# Shaping a minibinder against Protein yippee-like

A tyrosine on a helix of Protein yippee-like was the landmark of this site, offering both an aromatic ring for packing and a hydroxyl for hydrogen bonding. Facing it was a helical minibinder of 90 residues. Every structure and effect described here came from computer prediction, not measurement.

Target: MVKLTKAKTFQAYLDSCHRRYSCVHCRAHLANHDDLISKSFQGSQGRAYLFNSVVNIGCGPAEERHLLTGLHAVADIYCENCHTTLGWKYERAFELSQKYKEGKFIIELSHMIKDNGWD

Starting binder: GRLISEEQLKFFGVLAKEIVKVFKKDKDAKREVGKLLAEFVLALKEEGRSVSVFLKYLNKLAELIEERNPSVLAEIMLKAEAKSGLDDNQ

Predicted starting complex, target first:
Amino acid sequence: MVKLTKAKTFQAYLDSCHRRYSCVHCRAHLANHDDLISKSFQGSQGRAYLFNSVVNIGCGPAEERHLLTGLHAVADIYCENCHTTLGWKYERAFELSQKYKEGKFIIELSHMIKDNGWD
Amino acid sequence: GRLISEEQLKFFGVLAKEIVKVFKKDKDAKREVGKLLAEFVLALKEEGRSVSVFLKYLNKLAELIEERNPSVLAEIMLKAEAKSGLDDNQ
Repeated sequence: MVKLTKAKTFQAYLDSCHRRYSCVHCRAHLANHDDLISKSFQGSQGRAYLFNSVVNIGCGPAEERHLLTGLHAVADIYCENCHTTLGWKYERAFELSQKYKEGKFIIELSHMIKDNGWD
Repeated sequence: GRLISEEQLKFFGVLAKEIVKVFKKDKDAKREVGKLLAEFVLALKEEGRSVSVFLKYLNKLAELIEERNPSVLAEIMLKAEAKSGLDDNQ
């Protein structure tokens, strides 16, 4: 009798989440649906979601960019397991009206799948 | 400076409307939002349709929210972005 066990392939697991998002390429866990703040953002490849917290991601260097709502410092984020580009992190917002974004993460829908608890 | 877009103008109007909705029982909030709208329009005419004028008055609306209930700032901003279609991507 063969005992089947799932080998650990990435650093953090969201196994306690009822609904989670995972990397479309490598299936590393990325975010708990309970951390979803907004579905109304846009990235270069379509709709993007704003999350309070994410896992298994790495950040590139923060760069200042002039957005329609003012100056922000943003860093690209990548899947730490397979290195695919995911979206960006708002490192700083220089306008008072935009400070609610600080420390929050954008993942583009095209880079993630719903792979547990969505049935 | 750079000129404001139609999206920024639409966003400002939608934001003002959302603030009034959230603070509907606060008659002073409605009056102050109306005052800021009028000042914004006048500033655009006198100082030009610049991004800096837009950001100045956007921050004044954010201050109005924070003075009354800072815990709803994010909700109001996110709802106004969704309703106006403002595309604040990088």

That tyrosine, target Tyr100, lay against binder helix 4. Binder helix 3 ran past target Glu95, Leu96 and Ser97, while helix 1 and the C-terminal tail reached the target loop around Leu68. Each round made one or more swaps in the working design, the best binder up to that point.

## Round 1: p.Leu78Met, p.Asp88Thr and p.Asn89Met

Binder Leu78 rested on target Phe41 and Tyr100. In the tail, Asp88 touched target Leu67, hydrogen-bonded to Thr69 and formed a salt bridge with Lys101, while binder Asn89 met target Gln42. Replacing all three brought a predicted loss. No reliable binding pose emerged, and no single swap could be blamed.

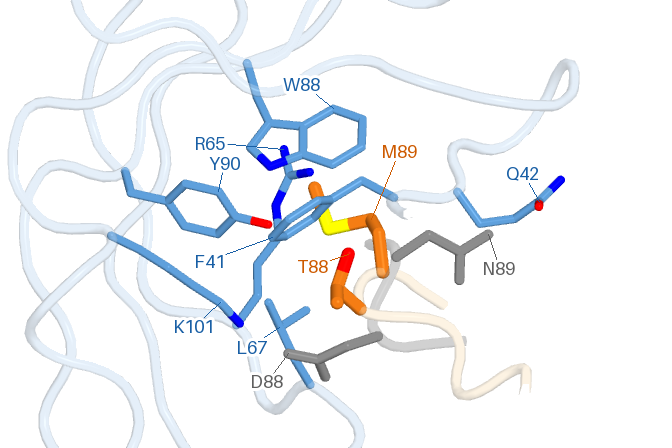
Binder swaps p.Asp88Thr and p.Asn89Met, with old side chains gray, new ones orange and target residues, including Gln42, Leu67 and Lys101, blue. Here and below, any dashes link polar atoms that lie close in one sampled model; some don't hold up in repeat predictions, and the text doesn't count them.

## Round 2: p.Met77Ala

Met77, on binder helix 4, lay against target Ser97 and Tyr100. With alanine there, predicted affinity was far lower. The binder could not be placed confidently, perhaps because a methyl group was too small to cover this patch.

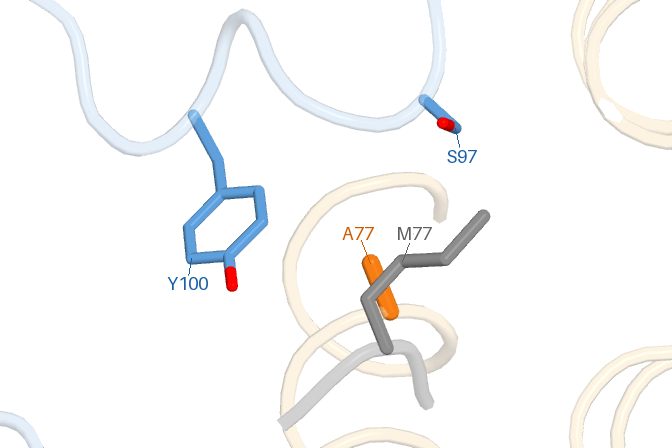
Binder p.Met77Ala beside target Ser97 and Tyr100.

## Round 3: p.Asn59Asp, p.Met77Phe and p.Asp88Val

Asn59, on binder helix 3, hydrogen-bonded to target Glu95 and the backbone of Leu96 and Ser97. It changed together with Met77 and Asp88, partners of target Tyr100 and Lys101 respectively. The combination was predicted to be strongly deleterious and gave no dependable pose. Aspartate lacks asparagine's donor group and might have repelled target Glu95, but its effect was not isolated.

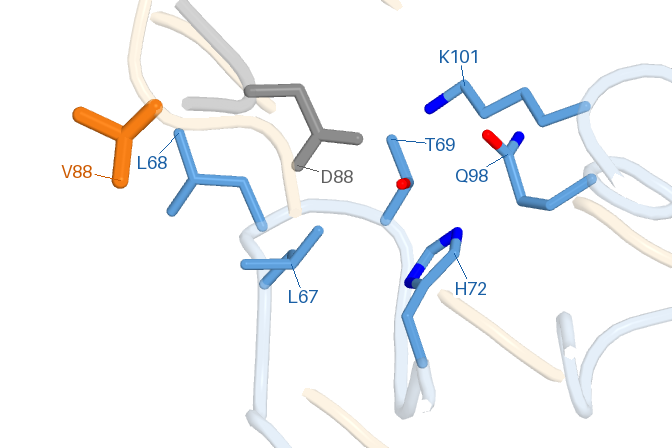
Binder p.Asp88Val, laid onto the earlier pose, with target Leu67, Thr69 and Lys101.

## Round 4: p.Asn59Thr, p.Leu73Val and p.Met77Arg

The binder's hydrogen-bonding Asn59 and nonpolar Met77 were swapped again, alongside Leu73 of helix 4, which grazed target Leu96. A large predicted loss followed, with the pose unresolved. Placing a charge in methionine's packing site was one plausible cause among several.

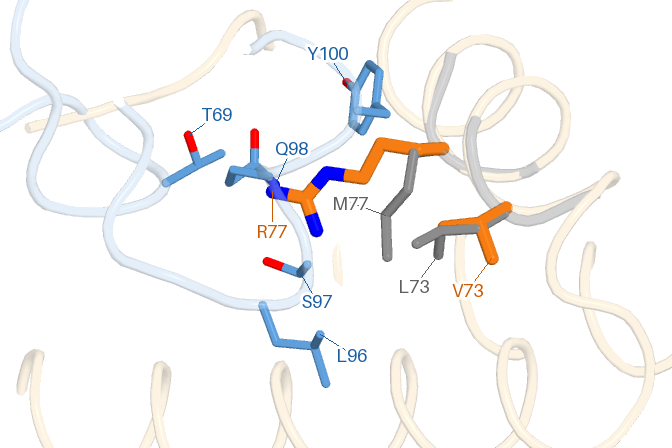
Binder p.Met77Arg and p.Leu73Val, laid onto the earlier pose, with target Leu96, Ser97 and Tyr100.

## Round 5: p.Asp88Val

Binder Asp88, which bonded to target Thr69 and Lys101, was now changed alone. Predicted affinity was lower. Valine settled against target Phe41 instead, and binder Asn59 added a hydrogen bond to target Ser97. These contacts apparently did not repay those given up.

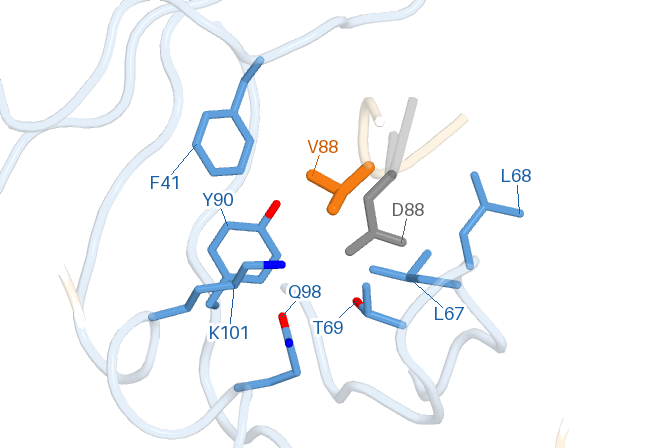
Binder p.Asp88Val among target Phe41, Thr69 and Lys101.

## Round 6: p.Leu78Arg

On binder helix 4, arginine replaced the leucine touching target Phe41 and Tyr100. The swap was predicted to be highly deleterious. No trustworthy pose remained, and a long, charged side chain probably fitted these rings less well than a compact, nonpolar one.

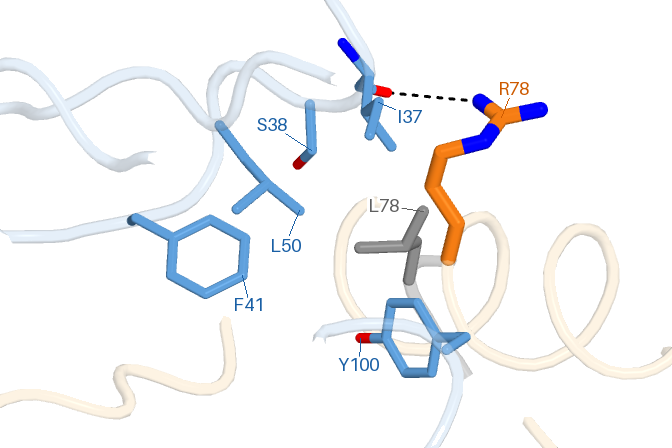
Binder p.Leu78Arg near target Ser38, Phe41 and Tyr100.

## Round 7: p.Asp88Phe

An aromatic ring replaced the binder carboxylate that engaged target Thr69 and Lys101. This was predicted to be about neutral, so the starting sequence remained the working design.

Phenylalanine leaned on target Thr69 in a shifted pose. At target Leu68, binder Arg2 gained contact, while binder Gln8 lost its hydrogen bond and Leu86 its packing. Binder Asn59 and Glu81 gained hydrogen bonds to target Ser97 and Ser38, respectively. The salt bridge thus seemed dispensable given enough compensation, which valine had apparently lacked.

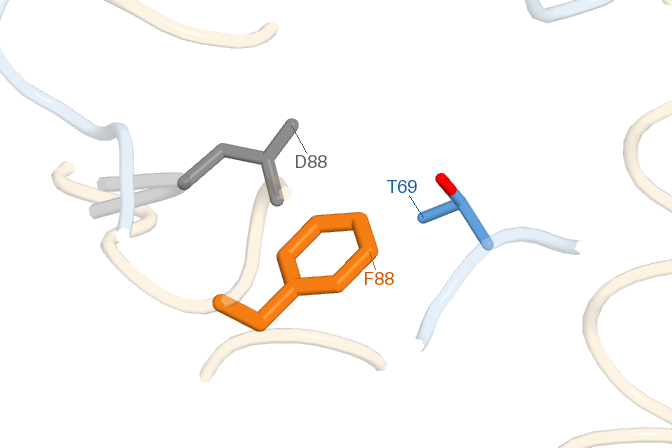
Binder p.Asp88Phe at target Thr69, with the old binder laid onto the new pose.

## Round 8: p.Glu66Ile

Glu66, on binder helix 3, only brushed target Leu96. Isoleucine produced a predicted gain and entered the working design. It packed against that leucine, although binder Ala62 ceased to do so. A branched hydrocarbon likely suited this nonpolar neighbour better than a carboxylate, which is costly to shield from water.

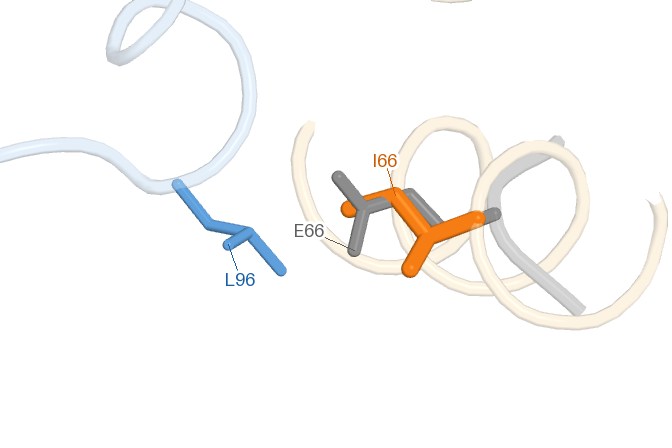
Binder p.Glu66Ile next to target Leu96.

## Round 9: p.Leu55Tyr, p.Asp88Ser and p.Gln90Ala

Leu55, on binder helix 3, contacted target Thr69, Gly70 and Glu95. Binder Asp88 still bonded to target Thr69 and Lys101, and the binder's terminal Gln90 now skimmed target His66 and Leu67. Together the swaps gave much lower predicted affinity.

Tyrosine kept leucine's contacts and hydrogen-bonded to the backbone of target Leu67, serine exchanged the salt bridge for a hydrogen bond, and alanine met target Gly43. These contacts did not readily explain so large a loss.

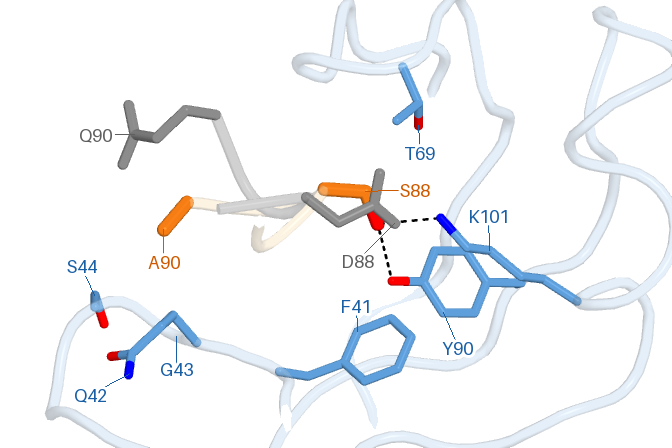
Binder p.Asp88Ser and p.Gln90Ala with target Gly43, Thr69 and Lys101.

## Round 10: p.Gln8Met

Gln8, on binder helix 1, lay against target Leu68 and hydrogen-bonded to its backbone. Methionine was predicted to be deleterious. It hardly reached that leucine, and binder Leu86 also lost its packing there. Without the amide, the hold on this loop probably loosened.

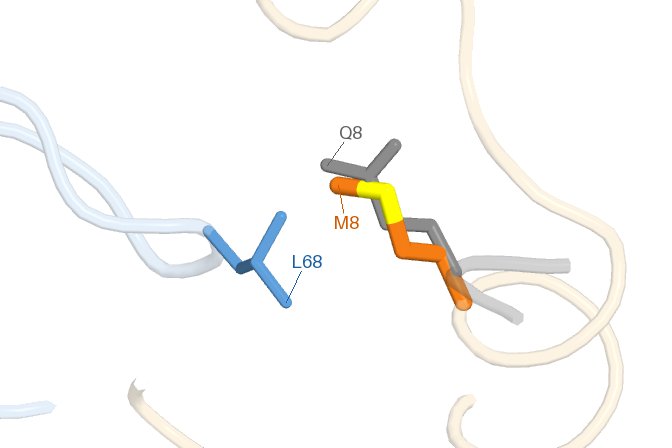
Binder p.Gln8Met beside target Leu68.

## Round 11: p.Glu7Lys, p.Leu73Phe and p.Ala82Lys

These binder residues made only glancing contacts: Glu7 of helix 1 with target Leu68, and Leu73 and Ala82 of helix 4 with target Leu96 and Ser40, respectively. The result was a large predicted gain, and all three swaps joined the working design.

Binder Phe73 packed against target Ser97 and Tyr100, whereas neither lysine made substantial contact. The pose shifted, with binder Arg2 replacing Gln8 at target Leu68. Binder Glu81 bonded to target Ser38, Ala62 regained target Leu96, and Leu55 left target Gly70. The new ring seemed the likeliest contributor, though this round alone could not establish that.

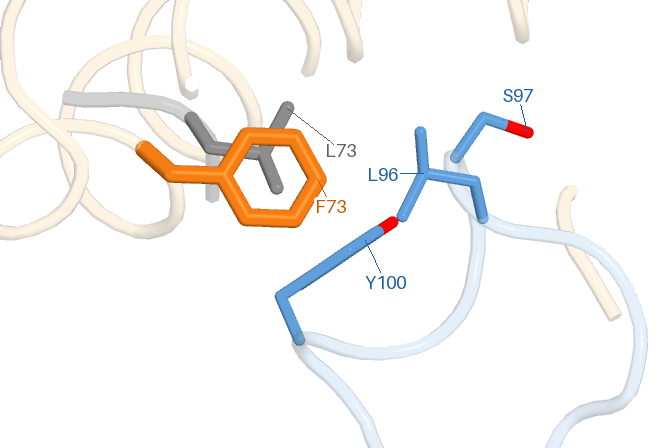
Binder p.Leu73Phe with target Leu96, Ser97 and Tyr100.

## Round 12: p.Glu63Met

Glu63, on binder helix 3, was by now scarcely touching target Leu96. Predicted affinity was far lower with methionine. The new side chain packed against that leucine, but binder Ala62 lost its place there. The pose also slid back toward the earlier arrangement: binder Gln8 displaced Arg2 at target Leu68, and Glu81 released target Ser38. A local hydrophobic contact had seemingly cost the wider fit.

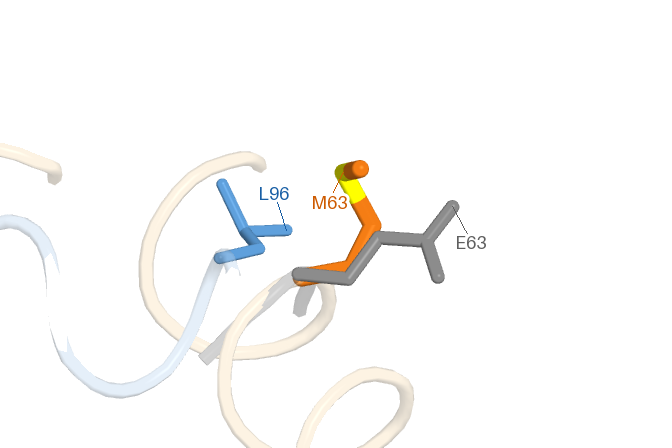
Binder p.Glu63Met next to target Leu96.

## Round 13: p.Phe73Val

Binder Phe73 covered target Ser97 and Tyr100. Shrinking it to valine caused a large predicted loss. Valine retained only the tyrosine contact, and the pose moved, separating binder Arg2 from target Leu68 and binder Glu81 from target Ser38 and Ser40. Since both new lysines remained, this supported a role for the ring itself.

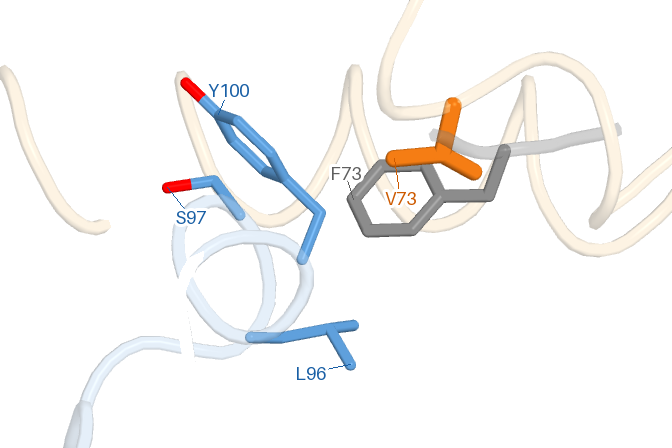
Binder p.Phe73Val with target Leu96, Ser97 and Tyr100.

## Round 14: p.Arg2Asp

Arg2, in the binder's N-terminal loop, rested on target Leu68. Aspartate was predicted to be strongly deleterious. It found no stable contact, and in the altered pose binder Glu81 lost its bond to target Ser38 and its packing against Ser40 and Tyr100, although binder Gln8 and Ala74 regained contacts. Arginine's reach may have mattered, but length and charge changed together.

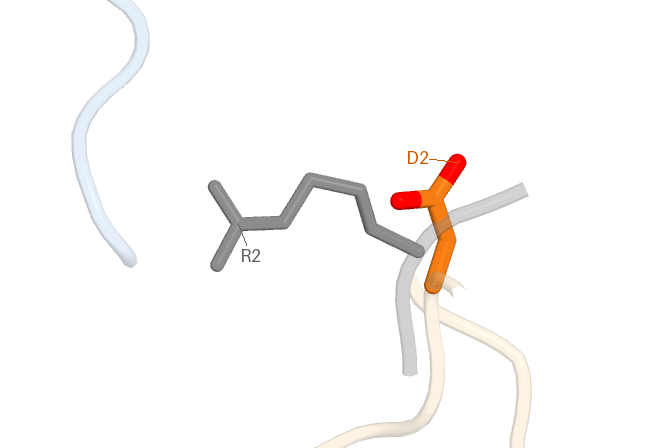
Binder p.Arg2Asp, with the old binder laid onto the new pose and no target residue near enough to draw.

## Round 15: p.Leu78Ala

In the working design, Leu78 sat against target Tyr100. Trimming it to alanine left predicted affinity much lower. Alanine merely grazed target Ser38, Ser40 and Tyr100, and binder Arg2 and Glu81 again lost contacts as the pose shifted. Together with round 6, this suggested a need for both bulk and nonpolar character.

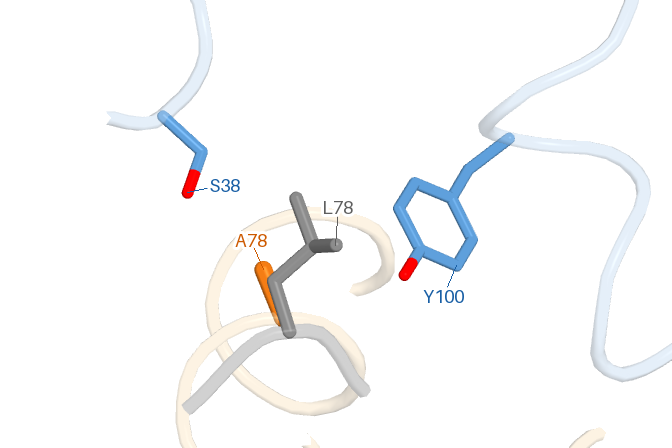
Binder p.Leu78Ala near target Ser38 and Tyr100, with the old binder laid onto the new pose.

## Round 16: p.Gln90His

Binder Gln90 now hydrogen-bonded to the backbone of target Gln42, Gly43 and Leu68 and packed against Leu67, Leu68 and Trp88, while its own backbone bonded to target Tyr90 and Lys101. Histidine brought a large predicted loss. It kept only the contact with target Leu67, and the pose shifted at the expense of binder Arg2 and Glu81. A rigid ring probably could not reproduce the flexible amide's network.

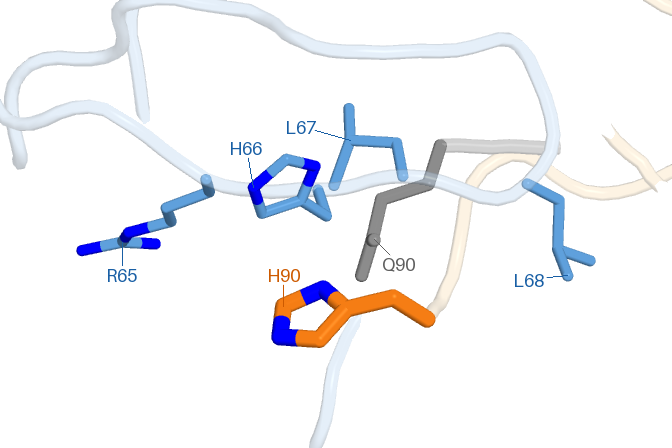
Binder p.Gln90His near target His66, Leu67 and Leu68, with the old binder laid onto the new pose.

## The resulting design

The best design came from round 11. It carried p.Glu7Lys, p.Glu66Ile, p.Leu73Phe and p.Ala82Lys, with a confidently modelled interface and far higher predicted affinity than the start.

Final binder: GRLISEKQLKFFGVLAKEIVKVFKKDKDAKREVGKLLAEFVLALKEEGRSVSVFLKYLNKLAELIIERNPSVFAEIMLKAEKKSGLDDNQ

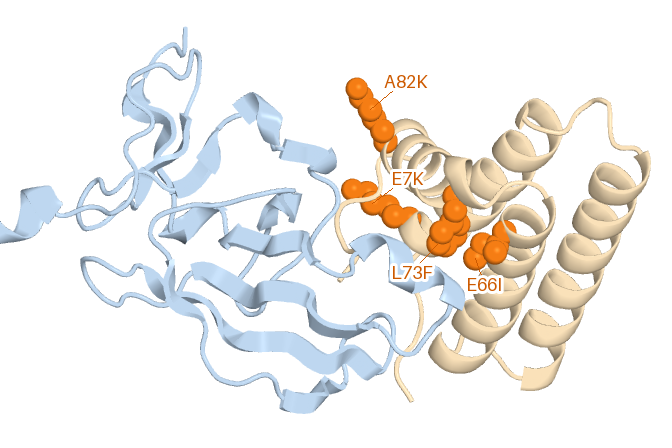
The final complex, with the target pale blue, the binder pale orange and side chains that differ from the start as orange spheres.

## What this target wanted

The predictions favored substantial nonpolar side chains around target Tyr100, supplied by binder Phe73, Met77 and Leu78, and a branched hydrophobe at binder position 66 against target Leu96. At the binder's ends, they preferred a long arginine at position 2 and a hydrogen-bonding glutamine at 90. Binder Asn59 and Glu81 provided further hydrogen bonds, although the former was never changed alone and the latter never changed at all.

The predictions argued against shrinking binder positions 73, 77 or 78, and against arginine at 78, aspartate at 2 or histidine at 90. Added hydrophobicity was no general remedy: methionine was disfavored at 63 and, in the earlier pose, at 8, while position 88 tolerated phenylalanine but not valine. A new contact had to be weighed against what it displaced elsewhere in the interface.